# Replacements in a nanobody against a DUF6894 domain-containing protein

The target is a DUF6894 domain-containing protein from Methylobacterium nodulans.

Target sequence: MTDHIGRPFRAGPVMRTVGSSVAQRFYFDLTDGFTTIRDNEGVEAEDLADAVKQAEAALEEMRAAGELADFEEGWRLVIRTGADANLATIPIV

Starting nanobody, numbered sequentially rather than by an antibody scheme: QVQLVESGGGLVQPGGSLRLSCAASGIISNIKAYGWYRQAPGKQRELVARSLIDGSKEYADSVKGRFTISRDNDKSTVYLQMNSLKPEDTAVYYCNILHFENARGGLRYSWGQGTQVTVSS

The predicted pose of the binder on its target:
Amino acid sequence: MTDHIGRPFRAGPVMRTVGSSVAQRFYFDLTDGFTTIRDNEGVEAEDLADAVKQAEAALEEMRAAGELADFEEGWRLVIRTGADANLATIPIV
Amino acid sequence: QVQLVESGGGLVQPGGSLRLSCAASGIISNIKAYGWYRQAPGKQRELVARSLIDGSKEYADSVKGRFTISRDNDKSTVYLQMNSLKPEDTAVYYCNILHFENARGGLRYSWGQGTQVTVSS
């Protein structure tokens, strides 16, 4: 425990974490509502806000490069942890 | 870093067939889709075929029924079978992979260098 994902660390007051990490693993499913491609690997981020910010920045780079033109409306990233339902949704287009 | 190398292009007569291959090397994680794109001189690059990692497939209207995208799961190779080729299929063909890159925390494409397909009498 140690440097593991989940919540931040040192013997803090506490109540903050029952897991033992400052970083968490978030999963980014790609879906249009009919087809869902599950992310089985995930990425580490400090918290949900960080995960969203990283994903939005990557999409903006793709958009600026014209690489999102082939996606139809309705495609989006859905962010979850391993156990949870939809924590955030980021439209791709 | 993922590297993609296309092969199988060449000169073919109208009505002929070609099979393109795209070999991926390097460690590839969190793949969402494989794709084939093409770009003819003076035109914008366009999607030809996409295979989502769940197996569902999308094709440009101009190639439906003639082209088939497929994949060798064990060898990280994606294919484009092109049948009933027409002069308007002449282009440089590129493969790509849509994936999540952990270092950037988001989606990106990795692109190959392209292979020329020429359909001419």
């Amino acid at each position: 425990m140690t440097d593991h994902i989940g919540r931040p660390f040192r013997a803090g007051p506490v109540m903050r974490t029952v897991g033992s990490s400052v970083a968490q693993r978030f999963y980014f499913d790609l879906t249009d509502g009919f087809t869902t491609i599950r992310d089985n690997e995930g990425v580490e981020a400090e918290d949900l806000a960080d995960a969203v910010k990283q994903a939005e920045a990557a999409l903006e780079e793709m958009r600026a490069a014209g690489e999102l033109a082939d996606f139809e409306e309705g495609w989006r990233l859905v962010i979850r942890t391993g156990a949870d339902a939809n924590l955030a949704t980021i439209p791709i287009v | 870093q993922v590297q993609l190398v296309e092969s199988g292009g060449g000169l073919v007569q109208p009505g002929g067939s070609l099979r393109l291959s795209c070999a991926a090397s390097g460690i590839i994680s969190n793949i969402k889709a494989y794709g084939w794109y093409r770009q003819a001189p003076g035109k914008q690059r366009e999607l030809v075929a996409r295979s989502l990692i769940d197996g569902s497939k999308e094709y440009a209207d101009s190639v439906k029924g003639r082209f088939t995208i497929s994949r060798d799961n064990d060898k990280s190779t994606v294919y484009l079978q092109m049948n009933s080729l027409k002069p308007e299929d002449t282009a440089v063909y590129y493969c790509n992979i849509l994936h999540f890159e952990n270092a950037r925390g988001g989606l990106r494409y990795s692109w190959g260098q392209g292979t020329q397909v020429t359909v001419s009498s």

Every structure and outcome here is a computed prediction, with nothing measured in the lab.

## 1. S29G

S29G is expected to hurt, so the starting design stays. Binder Ser29, in CDR1, only grazes target Glu41, and glycine does the same. The contacts do not explain the loss, though glycine may make the loop too flexible.

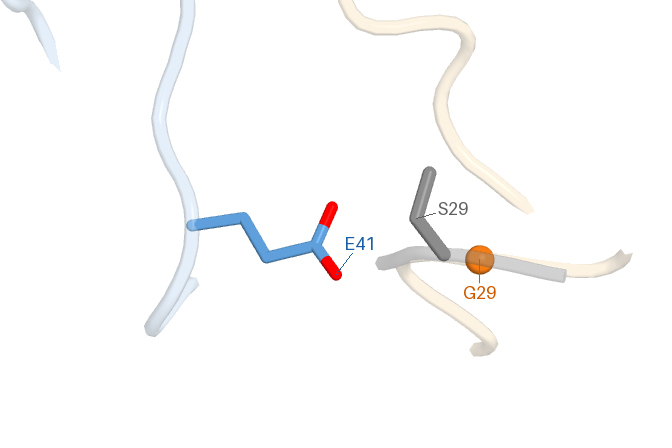
S29G beside target Glu41, with the old side chain in gray, the new residue in orange and the target in blue. Only one of the repeated predictions is pictured each time, with dashes for its possible hydrogen bonds; the text counts only contacts that most of the models share.

## 2. G105I+G106S

G105I+G106S is expected to hurt badly and is dropped. These CDR3 glycines lie lightly against a target helix, Gly105 by Gln54 and Ala55, and Gly106 by Ala58. With both replaced, the binder cannot be placed reliably. Side chains may not fit this close to the helix, but neither replacement is tested alone.

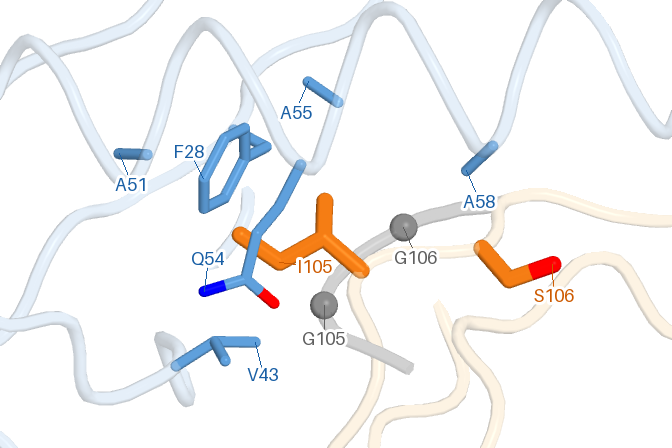
G105I+G106S with target Phe28, Val43, Gln54, Ala55 and Ala58.

## 3. S29K

Lysine at binder position 29, S29K, is expected to hurt and is not kept. It packs against target Glu41, which serine only brushed, and binder Lys32 gains contact with target Ile37. Despite the opposite charges, no salt bridge to Glu41 appears. Added contact does not guarantee a better design, and the cause of this loss is unclear.

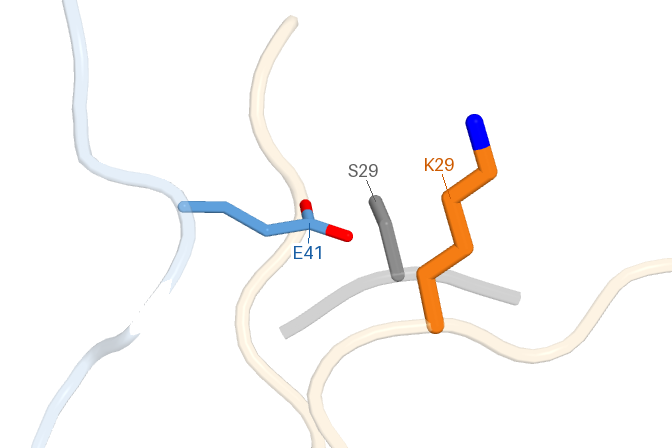
S29K next to target Glu41.

## 4. N30T+L52R

Together, N30T+L52R are expected to hurt severely, and the starting design stands. In CDR1, Asn30 hydrogen-bonds to target Asp39 and has a backbone hydrogen bond with Glu41, while Leu52 in CDR2 rests on target Ile37. The new design has no trustworthy pose. Either disturbing those bonds or bringing a charge to a nonpolar contact could be responsible.

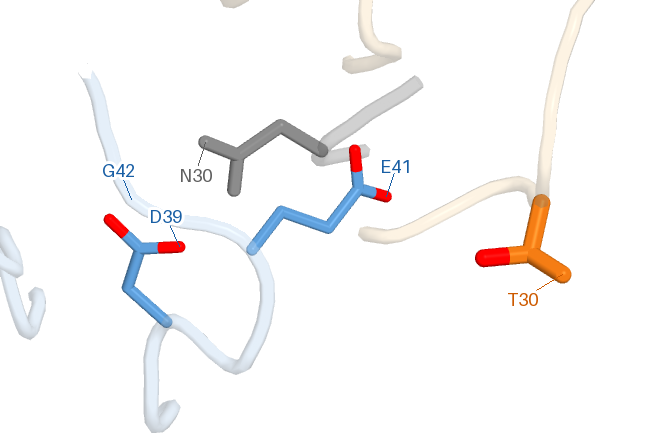
N30T laid onto the earlier design's pose, near target Asp39, Glu41 and Gly42.

## 5. Y109R

Y109R is expected to hurt, so tyrosine stays. Tyr109 in CDR3 lies against target Met62 and Glu67. Arginine keeps both contacts and adds a hydrogen bond to the Glu67 backbone and a salt bridge with target Asp70. Elsewhere, binder Lys32 gains contacts and Asn30 loses its backbone bond with target Glu41. An aromatic ring probably suits the surface around Met62 better than a flexible, charged chain.

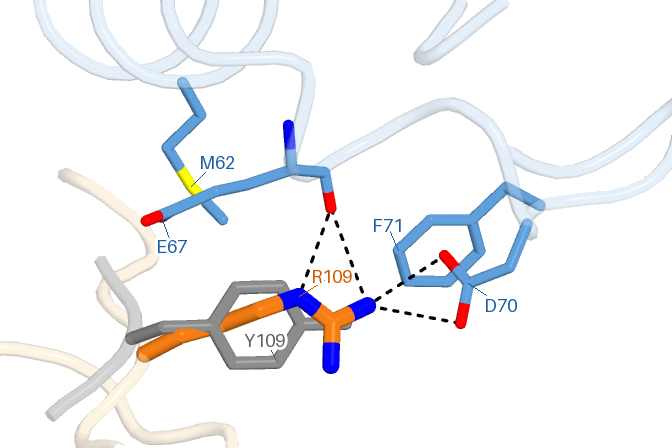
Y109R among target Met62, Glu67, Asp70 and Phe71.

## 6. S56I+L107P

S56I+L107P is expected to help and becomes the best design so far. In CDR2, Ile56 packs against target Thr35, which serine hardly reached. In CDR3, Leu107 rested on target Met62 alone, whereas proline meets Leu30, Leu59, Met62 and Leu77. Binder Phe100 also trades target Leu77 for Leu30. Proline may stiffen the loop in a shape that fits this hydrophobic patch, but the credit cannot be divided between the replacements.

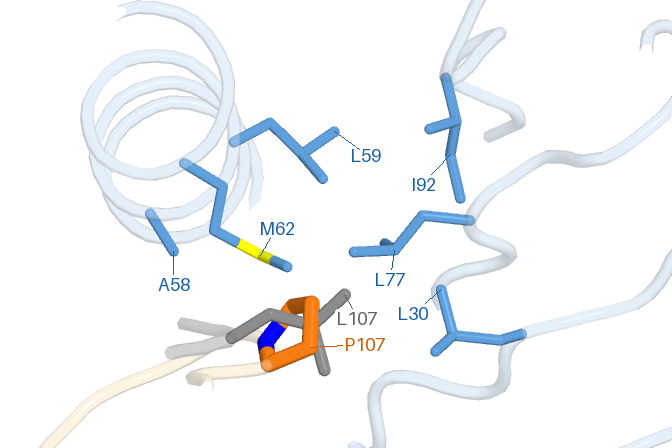
L107P with target Leu30, Leu59, Met62 and Leu77.

## 7. L52K+F100Y

The pair L52K+F100Y is expected to hurt greatly and is set aside. Beforehand, binder Leu52 contacts target Ile37, and Phe100 in CDR3 sits against target Phe28, Leu30 and Asp39. Afterwards, no dependable pose emerges. As in design 4, a positive charge lands at position 52, which makes it a suspect without isolating it.

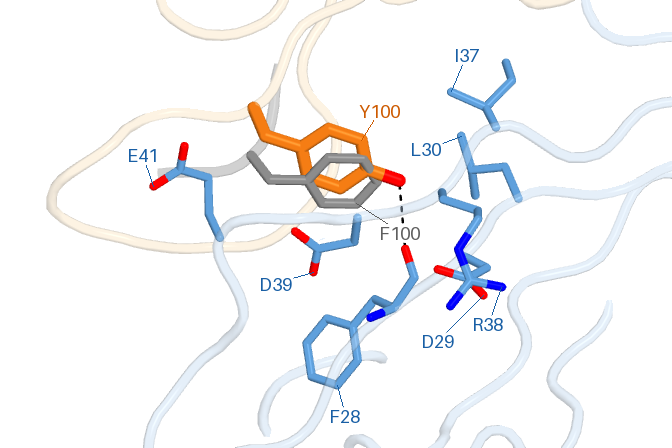
F100Y with target Phe28, Leu30, Ile37 and Asp39.

## 8. Y109F

Y109F is expected to make little difference, and the best design so far is unchanged. Phenylalanine keeps the binder's packing against target Met62, Glu67 and Phe71 but gives up the hydrogen bond to Asp70. Binder Arg50 also loses its salt bridge with Asp70, while Leu98 and Trp111 gain packing. The ring appears to matter more here than the hydroxyl.

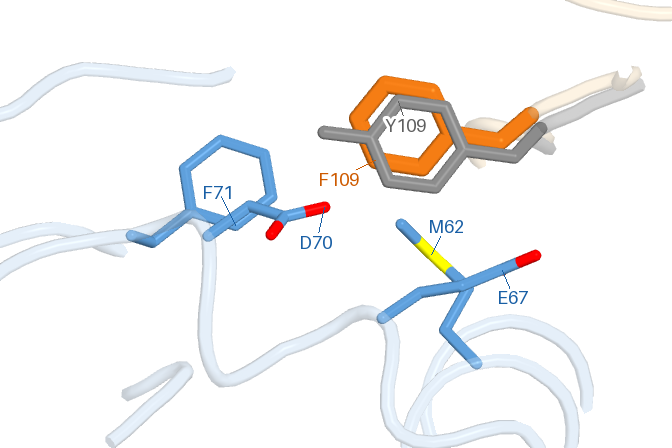
Y109F beside target Met62, Glu67, Asp70 and Phe71.

## 9. F100Y+Y109F

Combining F100Y+Y109F is expected to help, and both are carried forward. Binder Tyr100 still lies against target Phe28 and Asp39, leaves Leu30 and gains a hydrogen bond to the Phe28 backbone. Phe109 packs as in design 8, while binder Asn30 loses contacts with target Asp39 and Glu41.

Since Y109F alone is neutral, the gain points to Tyr100, at least alongside Phe109, perhaps because its hydroxyl satisfies a backbone group on the target strand. This also strengthens the case against Lys52 in design 7.

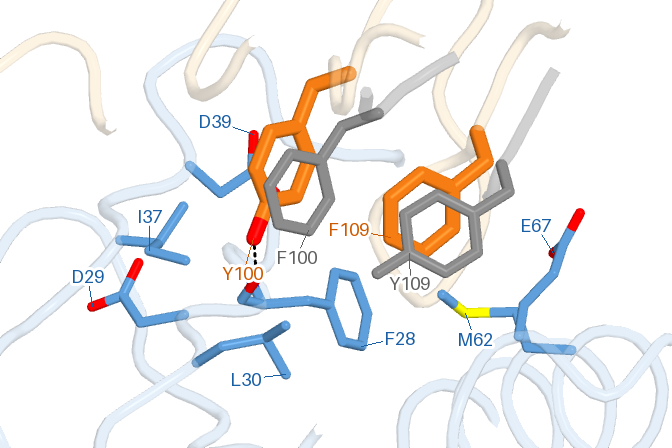
F100Y+Y109F with target Phe28, Leu30, Asp39, Met62 and Glu67.

## 10. A33M

A33M is expected to help and joins the best design so far. Ala33 in CDR1 has no consistent contact, but methionine reaches target Phe71. Its long, nonpolar side chain plausibly fills space that alanine leaves empty. Around target Asp70, packing passes from binder Tyr37 to Leu47, and Arg50 gains a hydrogen bond to the Asp70 backbone. Binder Leu52 also regains contact with target Ile37.

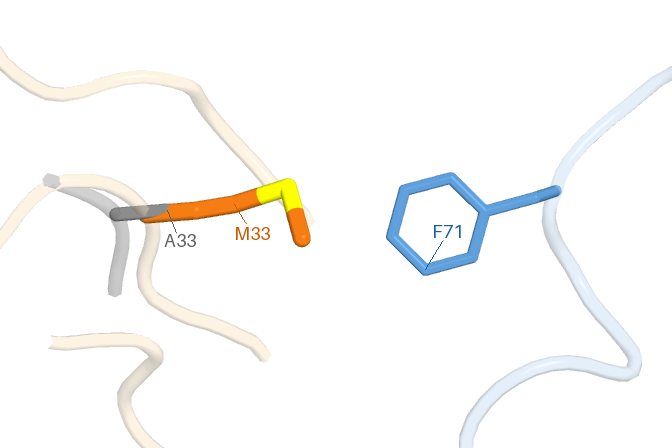
A33M next to target Phe71.

## 11. R104S+G106N

R104S+G106N is expected to hurt substantially and is discarded. Arg104 in CDR3 leans on target Ala58 and forms a salt bridge with Glu61, while Gly106 skims target Phe28, Ala58 and Leu77. The altered binder has no reliable placement. Serine cannot supply the charge pair and asparagine may crowd the loop, so either could contribute.

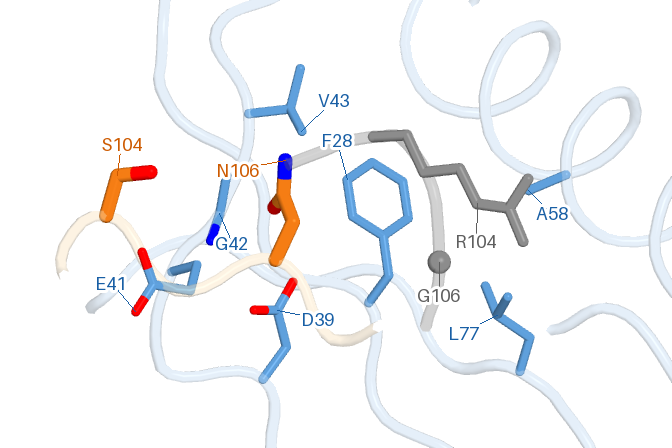
R104S+G106N laid onto the earlier design's pose, with target Phe28, Val43, Ala58 and Leu77.

## 12. R104K+F109H

The replacements R104K+F109H are expected to hurt a great deal, and neither is kept. Binder Lys104 retains the positive charge but loses target Ala58 and Glu61, and merely brushes Val43. His109 holds on to target Met62 and Glu67 but loses Phe71. Renewed contacts between binder Tyr37 and target Asp70 do not compensate. Arginine's reach, phenylalanine's nonpolar ring or both may be needed.

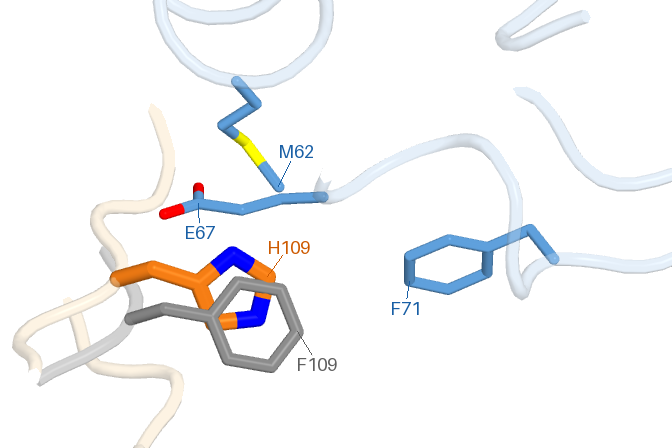
F109H with target Met62, Glu67 and Phe71.

## 13. P107D

On its own, P107D is expected to hurt severely, so proline stays. Binder Pro107 rests against target Leu30, and with aspartate the pose becomes uncertain. Burying a carboxylate among hydrophobic residues is generally costly, and the loop may also miss proline's constraint on its backbone.

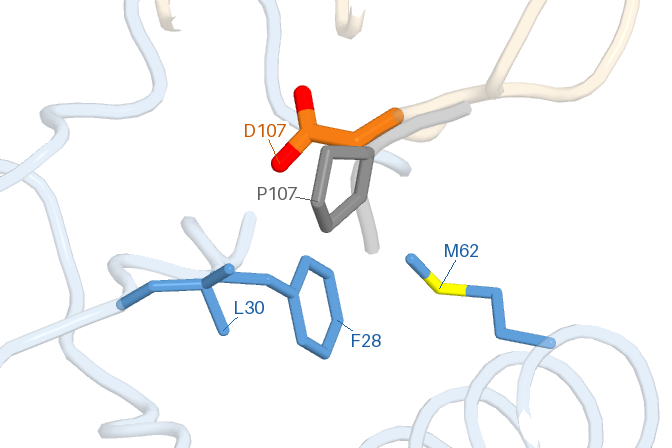
P107D laid onto the earlier design's pose, near target Phe28, Leu30 and Met62.

## 14. P107M

P107M is expected to hurt badly too, and is dropped. Methionine is nonpolar and might seem suited to target Leu30, which Pro107 contacts, yet the binder again cannot be placed with confidence. Charge therefore cannot explain both results at this position. Proline's compact shape or rigidity is the likelier requirement.

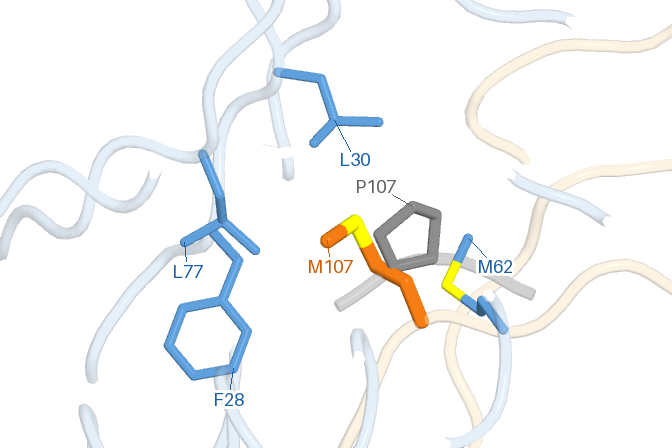
P107M among target Phe28, Leu30, Met62 and Leu77.

## 15. G106P+P107L

Moving the proline one place with G106P+P107L is expected to hurt greatly and is not adopted. The pose shifts: binder Pro106 makes no lasting contact, and Leu107 meets target Met62 instead of Leu30. Binder Tyr100 swaps its hydrogen bond to the target's Phe28 backbone for one to Asp39. The starting design accommodates Leu107, so Pro106 may be distorting the loop, though the two effects are not separated.

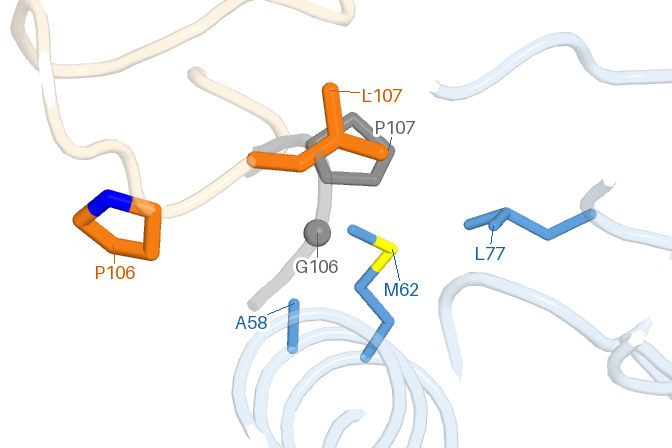
G106P+P107L with the old binder laid onto the new pose, beside target Ala58, Met62 and Leu77.

## 16. R50L+R104I

R50L+R104I is expected to hurt, and both arginines stay. In CDR2, Leu50 loses arginine's hydrogen bond to the backbone of target Asp70 and finds no steady partner. Binder Ile104 gives up target Ala58 and Glu61 and only grazes Val43. Binder Leu52 also comes away from target Thr35 and Ile37. The lost polar links are a likely cause, in unknown shares.

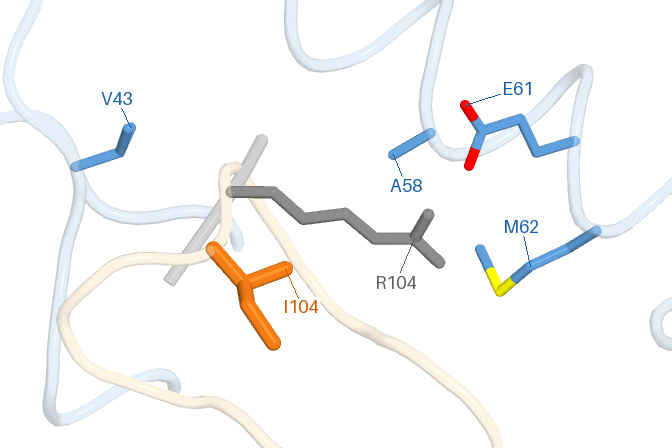
R104I with target Val43, Ala58, Glu61 and Met62.

## 17. G105T+G106D

With G105T+G106D, the change is expected to hurt heavily, so the glycines remain. Both lie close to target Phe28, Ala58 and Leu77, and Gly105 also brushes Val43, Gln54 and Ala55. No convincing pose survives their replacement. As in design 2, this stretch of CDR3 may lack room for side chains or need backbone angles that favor glycine.

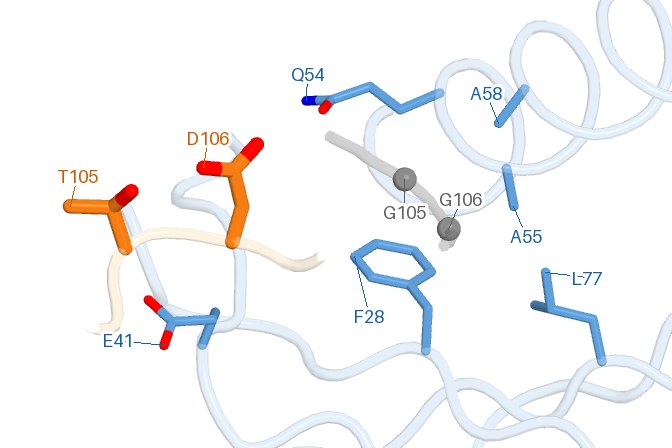
G105T+G106D laid onto the earlier design's pose, with target Phe28, Gln54, Ala55, Ala58 and Leu77.

## 18. L52F+A103S

L52F+A103S is expected neither to help nor to hurt appreciably, and is not carried forward. Binder Phe52 keeps leucine's contacts with target Thr35 and Ile37 and adds Trp75. In CDR3, Ser103 makes only glancing contact, much as alanine did. Binder Arg104 and Gly105 gain hydrogen bonds to the target helix backbone, while Tyr100 loses target Arg38. Position 52 seems to tolerate a larger nonpolar side chain.

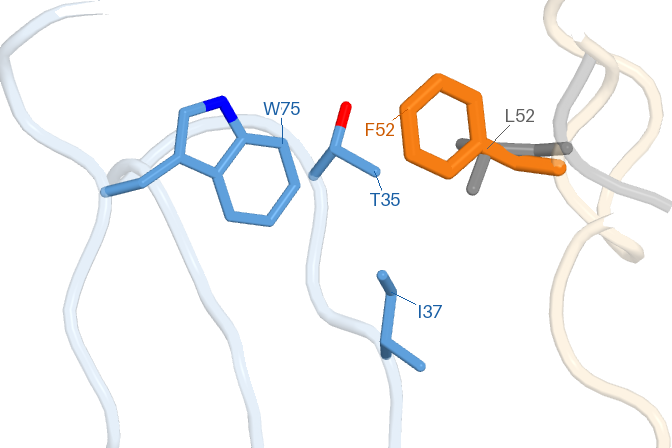
L52F beside target Thr35, Ile37 and Trp75.

## The final design and what the target favors

The best design overall is design 10, which carries A33M+S56I+F100Y+L107P+Y109F. Together these replacements are expected to help greatly relative to the start, and the interface is predicted with confidence.

Final sequence: QVQLVESGGGLVQPGGSLRLSCAASGIISNIKMYGWYRQAPGKQRELVARSLIDGIKEYADSVKGRFTISRDNDKSTVYLQMNSLKPEDTAVYYCNILHYENARGGPRFSWGQGTQVTVSS

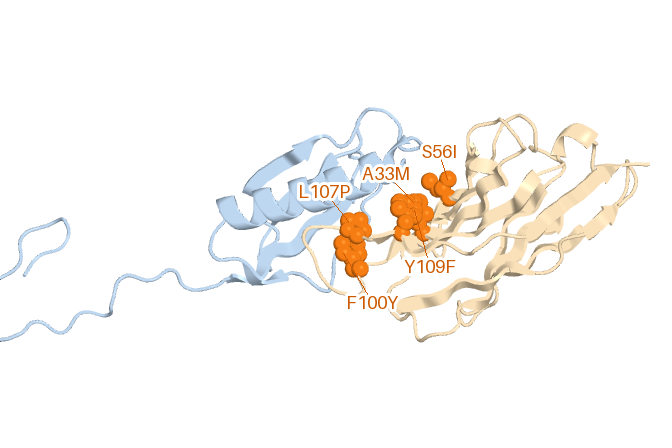
The whole final complex, with the target in pale blue, the binder in pale orange and side chains that differ from the start as orange spheres.

The predictions favor a binder whose CDR3 fits closely against the target's hydrophobic surface. That means tyrosine at 100 to pack against target Phe28 and bond to its backbone, glycines at 105 and 106 beside the helix, and proline at 107 against target Leu30. Position 109 does best with phenylalanine or tyrosine over target Met62, Glu67 and Phe71. Outside CDR3, Met33 extends the packing onto target Phe71, and leucine or phenylalanine at 52 covers target Thr35 and Ile37. Binder Ile56 is retained, but its own contribution is unknown.

Polar contacts complete the modelled interface. Binder Arg104 pairs with target Glu61, and every design that replaces it fares worse, though always with a second replacement present. Binder Lys32, Arg45 and Arg50 bond to the target backbone at Arg38, Ala65 and Asp70 respectively, while binder Asn30 and Trp111 bond to target Glu41 and Glu67.

The predictions disfavor aspartate or methionine at binder position 107, arginine at 109, and glycine or lysine at 29. On the weaker evidence of paired replacements, they also disfavor a positive charge at 52 and replacing the glycines at 105 and 106. Overall, they favor preserving the shape of CDR3 and matching each side chain to its patch of target over simply adding contacts.